# Designing a minibinder for a bacterial PIN domain-containing protein

Target sequence: MRYLLDTHAILWWRQDDPRLPHRIDALLQSTENEILFSQVSLWEIAIKRSLGKLKLEGSLEEFVDGLRNEQGFVMLPLDVSHFTRLETLPYHHGDPFDRLLIAQAMEIGAIAVTDDAAWKKYRVKTRW

Starting binder sequence: SAIEELLRRLMEALEGGEDPEKVLRILEELEEVSKDDRKVLIMVRNAIMMIRRAVKRGSPEWLREDYEIVKEDIKRL

Modelled complex:
Amino acid sequence: MRYLLDTHAILWWRQDDPRLPHRIDALLQSTENEILFSQVSLWEIAIKRSLGKLKLEGSLEEFVDGLRNEQGFVMLPLDVSHFTRLETLPYHHGDPFDRLLIAQAMEIGAIAVTDDAAWKKYRVKTRW
Amino acid sequence: SAIEELLRRLMEALEGGEDPEKVLRILEELEEVSKDDRKVLIMVRNAIMMIRRAVKRGSPEWLREDYEIVKEDIKRL
Repeated sequence: MRYLLDTHAILWWRQDDPRLPHRIDALLQSTENEILFSQVSLWEIAIKRSLGKLKLEGSLEEFVDGLRNEQGFVMLPLDVSHFTRLETLPYHHGDPFDRLLIAQAMEIGAIAVTDDAAWKKYRVKTRW
Repeated sequence: SAIEELLRRLMEALEGGEDPEKVLRILEELEEVSKDDRKVLIMVRNAIMMIRRAVKRGSPEWLREDYEIVKEDIKRL
């Protein structure tokens, strides 16, 4: 199965945050699944760190290296098609980061790992 | 090979429900010898993280579930 993490799921998983359900932690650790994380989430993390609203151990480069090379997650780059989908995306969600993540999930047909009920208003399968 | 022998020992420990400290020692040894085998290395690193988290939480149920996941991951190698 192919999964796309929202930004909070990435952070909670990396930090072993108990808000992440064990079933999701296990899903992300199984080699049966292809786990994707977006450059959109990296952008959001960078902004929040620059504002002092997010503490992350080590550098952003080390964070990304750990996801990719220690855990085998796949980084999903931004593509023009994601933005063209965003142009027609209904406004059920107001957060620009989440809206772009939704557009990416729809474009690639991934299951979204998110606890945000607003995602269910879109044609995206979700798991939590 | 060393990887094949360690995978066999790992499977036996998982099937036997061995203490996580023993399972983790086998996984750590496997990590050392699998640096050039990306599939094995990723599986091992995920297993180490998952089992350590289950031990930290003190949940025998999570540990049992994690052992089942690792057994299935070995079979996919």

All structures and binding outcomes here come from prediction, not from measurement.

## The binder's third helix and its neighbor

Q: The starting binder is the template, the design to beat. Its M49 packs against target W13, Q29 and Q71, and its I69 against target A26 and S30. What do M49R and I69V do?

A: The calculation strongly disfavors them and finds no reliable binding arrangement. Arginine may be ill suited to a space filled by nonpolar methionine, but the mutations' effects cannot be separated.

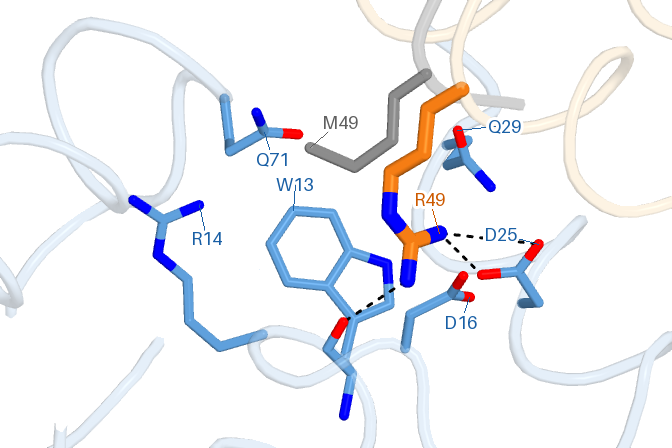
M49R near target W13, Q29 and Q71, with the old side chain gray, the new one orange and target residues blue. Throughout, dashed lines are the polar contacts of just the one model drawn; the text goes by what most predictions agree on, which may be fewer bonds.

Q: Binder R57 forms a salt bridge with target D16 and hydrogen-bonds to its backbone. How does R57M fare?

A: It is a far poorer predicted binder, with no trustworthy placement on the target. Methionine has neither a charge nor a side-chain hydrogen-bond donor, so it probably cannot hold this acidic loop.

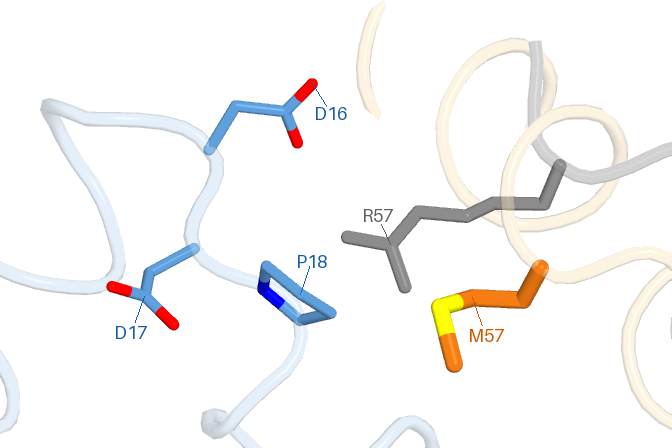
R57M beside target D16, D17 and P18.

Q: Binder I42 rests on target Q71 and G72, and M50 on target Q29. Binder N46 touches both glutamines and bonds to the Q71 backbone. What about I42Y, N46T and M50Y?

A: Predicted binding falls sharply, and the docking becomes uncertain. The tyrosines may crowd the interface, or threonine may be too short to reach the backbone.

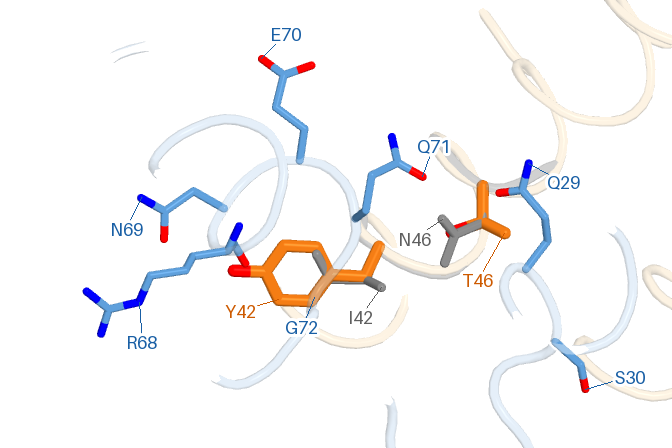
I42Y and N46T overlaid on the template's pose, near target Q29, Q71 and G72.

Q: Binder N46 bonds to the target's Q71 backbone, while binder E65 touches and hydrogen-bonds to target H22. What follows from N46D and E65M?

A: This design is heavily disfavored by the calculation, which settles on no dependable complex. Aspartate lacks asparagine's hydrogen-bond donor and methionine gives up glutamate's polar tip, so either could be responsible.

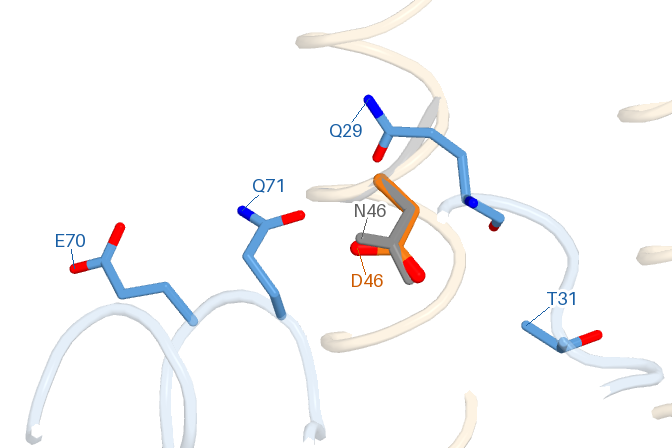
N46D overlaid on the template's pose, near target Q29 and Q71.

## The ends of the interface

Q: Binder W62 lies against target H22. Binder R76 hydrogen-bonds to target S30 and forms a salt bridge with target E32. How do W62R and R76E compare?

A: They make a much poorer predicted binder, whose position is unresolved. Reversing the charge opposite target E32 plausibly turns attraction into repulsion, though W62R may contribute.

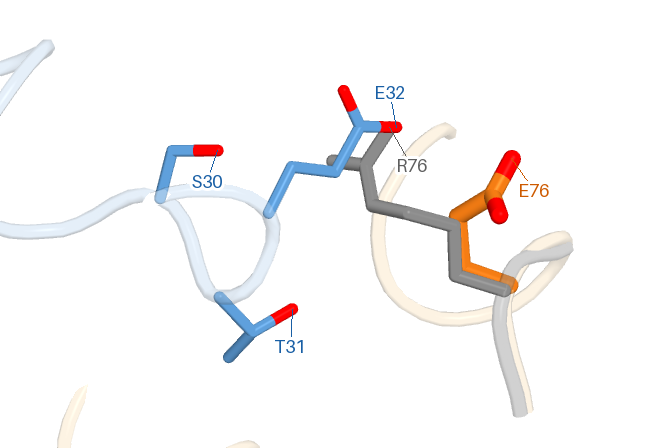
R76E beside target S30, T31 and E32.

Q: Binder R45 leans on target E70, and binder L63 has no lasting target contact. What happens with R45N and L63I?

A: The calculation favors the pair, and this design becomes the template. Binder N45 hydrogen-bonds to the backbone of target E70, while I63 still makes no regular contact. Binder M50 also gains target A26, though binder I42 loses target Q71. A short amide may suit the exposed backbone, but L63I could be helping indirectly.

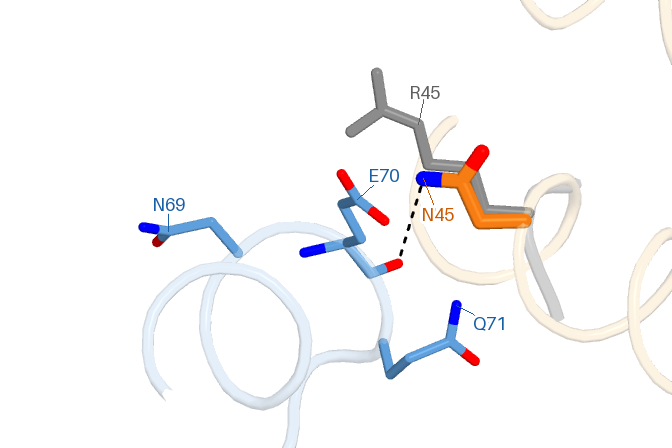
R45N near target N69, E70 and Q71.

## The middle of the interface and target H22

Q: Binder M50 now packs against target A26 and Q29. What does M50V do alone?

A: It gives a better predicted binder and is carried forward. Valine touches target W13, D25 and Q29. Binder I69 gains contact with target Q29 as binder M49 loses it. The compact side chain probably lets the helices sit more snugly.

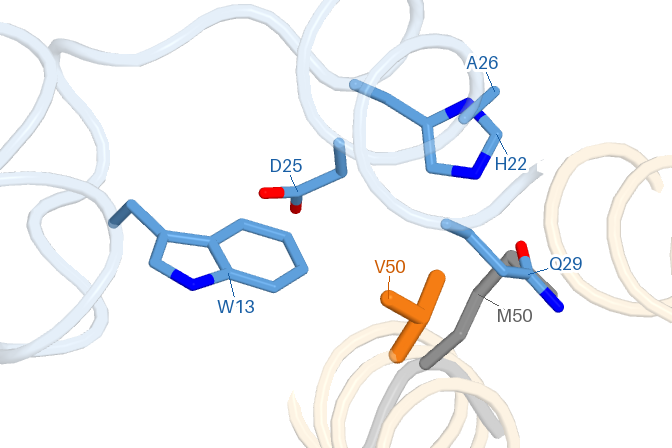
M50V among target W13, D25, A26 and Q29.

Q: Binder M49 touches target W13 and Q71, binder W62 rests on target H22, and binder D66 hydrogen-bonds to that histidine. What comes of M49T, W62A and D66S?

A: The design is strongly disfavored, with no convincing modelled complex. Every mutation shortens a contacting side chain, so together they may remove too much of the interface.

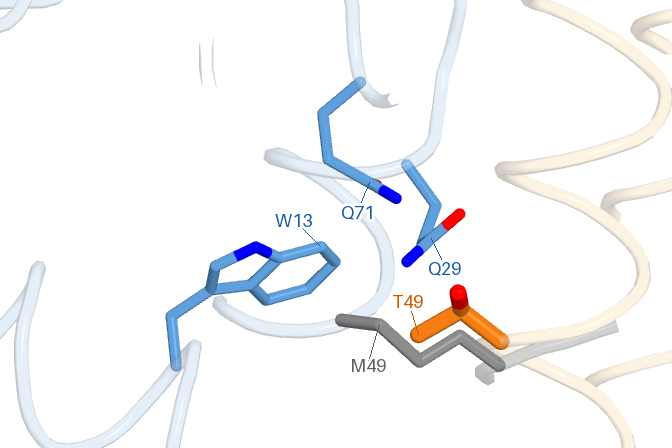
M49T near target W13, Q29 and Q71.

Q: What if D66S is made alone, at the residue that hydrogen-bonds to target H22?

A: The result is a far poorer predicted binder. Serine finds no stable partner, and binder V50, E65 and I69 lose packing on target W13, H22 and Q29, respectively, despite some new contacts elsewhere. In this template, aspartate seems to help position the fourth helix.

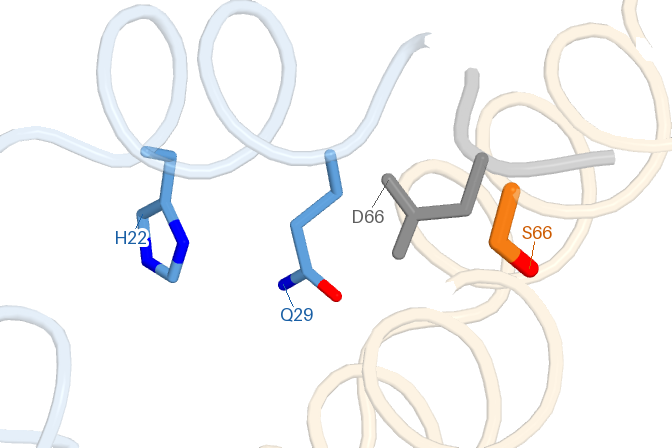
D66S near target H22 and Q29.

Q: Binder S59, in a loop, has no consistent target contact, W62 lies on target H22, and V70 only grazes target Q29. How do S59N, W62A and V70L fare?

A: They are favored by the calculation and enter the template. Alanine still touches target H22, while N59 and L70 add little or no contact. Binder R53 now packs on target W13, and the backbone of binder D66 bonds to target Q29. Removing the large ring may let the helix settle differently, though no single mutation can be credited.

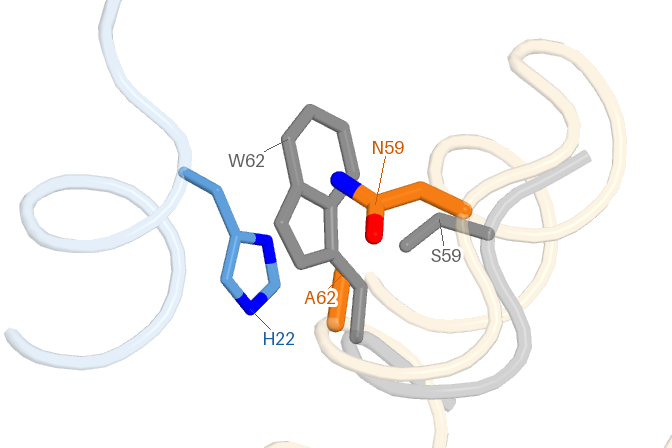
W62A and S59N, with target H22.

Q: Binder D66 now bonds to target H22 and, through a backbone hydrogen bond, to target Q29. Binder I69 touches target A26, Q29 and S30. What do D66S and I69V do here?

A: This is a better predicted binder, and it takes over as the template. Serine drops the bond to target H22 but adds one to target Q29, while valine keeps isoleucine's partners. Binder R57 also reaches the backbone of target D17. Both mutations appeared earlier in disfavored designs, so context matters: smaller neighbors at binder positions 62 and 69 may bring serine within reach of target Q29.

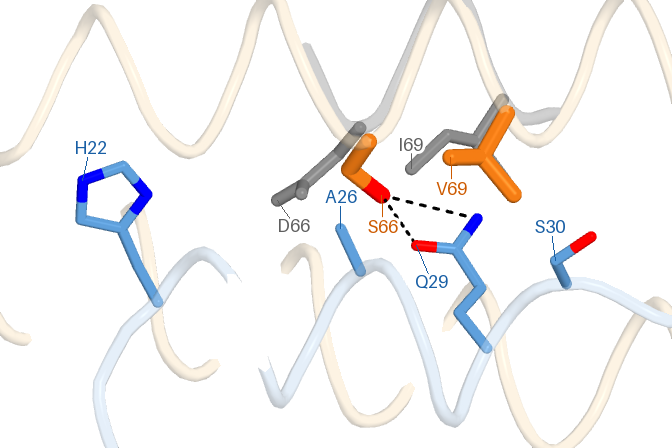
I69V and D66S near target H22, A26, Q29 and S30.

## The target's S30–E32 loop and the rim

Q: Binder E65 bonds to target H22 and touches target A26. Binder R76 bonds to target S30 and pairs with target E32. What is the effect of E65R and R76Q?

A: Predicted binding is about the same, and the template stays. Binder R65 packs on target R23 and A26, while Q76 merely rests on target E32. The original polar contacts may be dispensable, or their loss may be offset by the new packing and a new bond from binder N46 to target Q71.

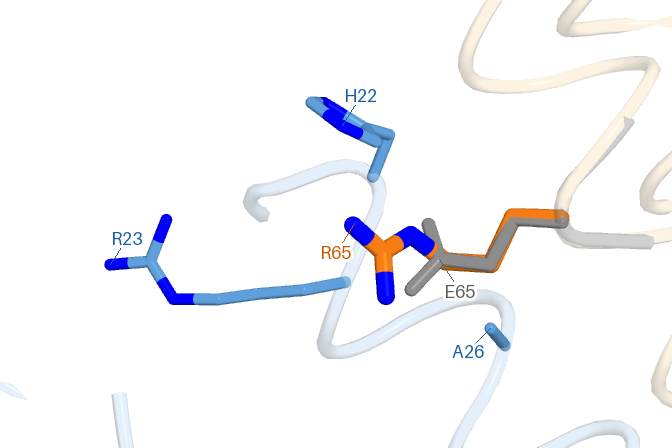
E65R near target H22, R23 and A26.

Q: Binder R38 and N46 bond to the backbones of target R68 and Q71, respectively. Binder D73 touches target S30 and bonds to the side chain and backbone of target T31. What about R38K, N46A and D73L?

A: The calculation disfavors them by a wide margin and cannot place the binder with confidence. Alanine and leucine side chains cannot hydrogen-bond, which probably leaves polar target groups without partners, although the individual costs are unknown.

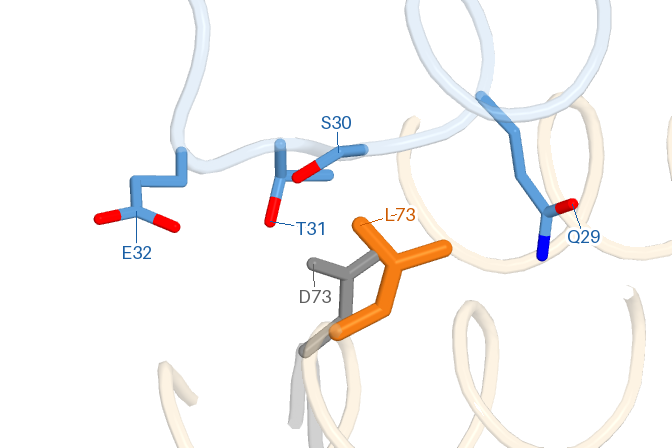
D73L overlaid on the template's pose, near target S30, T31 and E32.

Q: Binder M43 only brushes target T31. How does M43L compare?

A: The calculation sees essentially no difference, so methionine remains. Leucine makes the same marginal contact, suggesting that this position carries little of the interface.

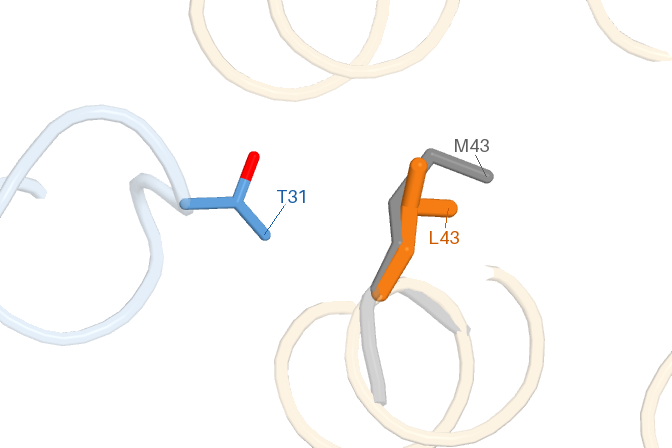
M43L beside target T31.

Q: Binder M43 and L70 lightly touch target T31 and Q29, respectively, and binder R76 engages target S30 and E32. What follows from M43W, L70N and R76Y?

A: A much poorer predicted binder results. Binder N70 gains a hydrogen bond to target Q29, but W43 adds little and Y76 loses steady contact. Binder R38 and N45 also lose their bonds to the target backbone. Since the design with R76Q held level, the missing salt bridge seems an incomplete explanation, and the bulky rings may shift the binder.

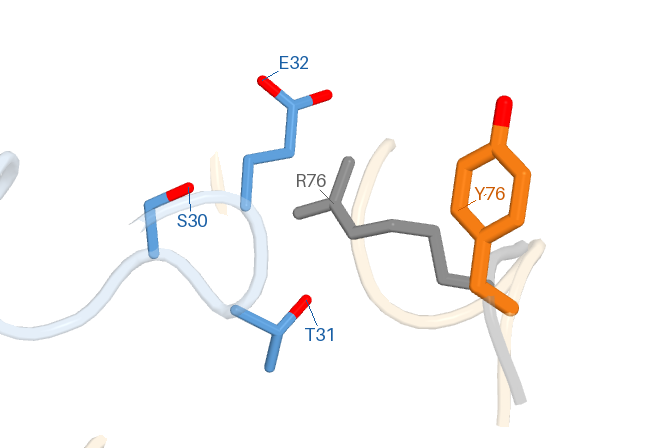
R76Y near target S30, T31 and E32.

## Target W13 and the acidic patch

Q: Binder M49 packs on target W13 and Q71, and binder E65 on target A26 while bonding to H22. Binder R57 bonds to the backbones of target D16 and D17, touches P18, and forms salt bridges with D16 and D25. What do M49D, R57K and E65M do?

A: They are strongly disfavored by the calculation and are not kept. Binder D49 bonds to target Q71 but leaves W13. Binder K57 keeps target P18 and D25 and reaches the L20 backbone, yet loses D16 and D17. Binder M65 packs on target H22, R23 and A26. The lost hold on target W13 and D16 is a likely cause, though no mutation is isolated.

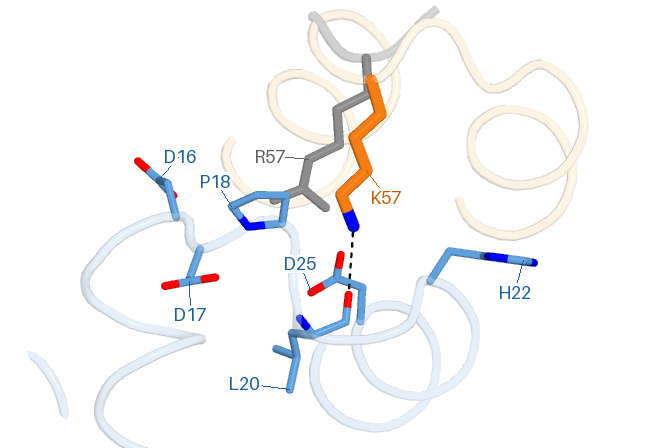
R57K near target D16, D17, P18, L20 and D25.

## The complete interface

The best design carries R45N, M50V, S59N, W62A, L63I, D66S, I69V and V70L. It is a far better predicted binder than the start, with a confidently modelled interface.

Final binder sequence: SAIEELLRRLMEALEGGEDPEKVLRILEELEEVSKDDRKVLIMVNNAIMVIRRAVKRGNPEAIRESYEVLKEDIKRL

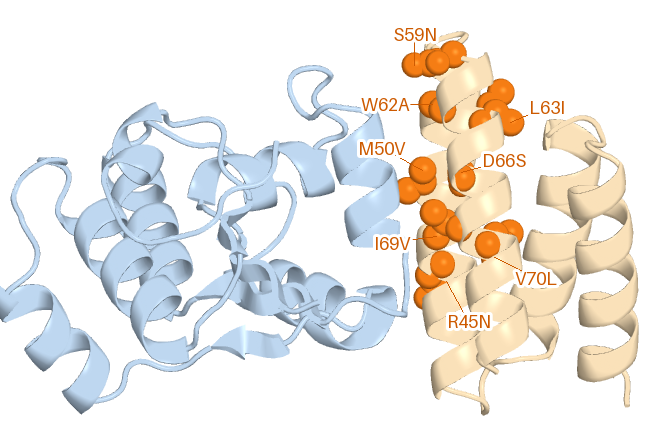
The final complex, with the target pale blue, the binder pale orange and side chains that differ from the start as orange spheres.

The predictions favor positive residues facing the target's acidic D16 and D25: binder R53, K56 and especially R57, which also bonds to the loop backbone. Around target W13 they favor nonpolar packing from binder M49 and a compact V50. Small residues at binder positions 62, 66 and 69 suit the target surface from H22 to S30 in combination, with S66 bonding to target Q29.

Polar side chains hold the target's exposed backbone: binder R38, N45 and N46 at target R68, E70 and Q71, and binder D73 at target T31. Binder positions 43, 65 and 76 tolerate some substitutions.

The predictions argue against removing the charge at binder position 57, or using serine at 66 with the original neighbors. They also caution against replacing binder N46 or M49, putting an acid opposite target E32, or adding aromatic bulk, although those mutations were only tried alongside others.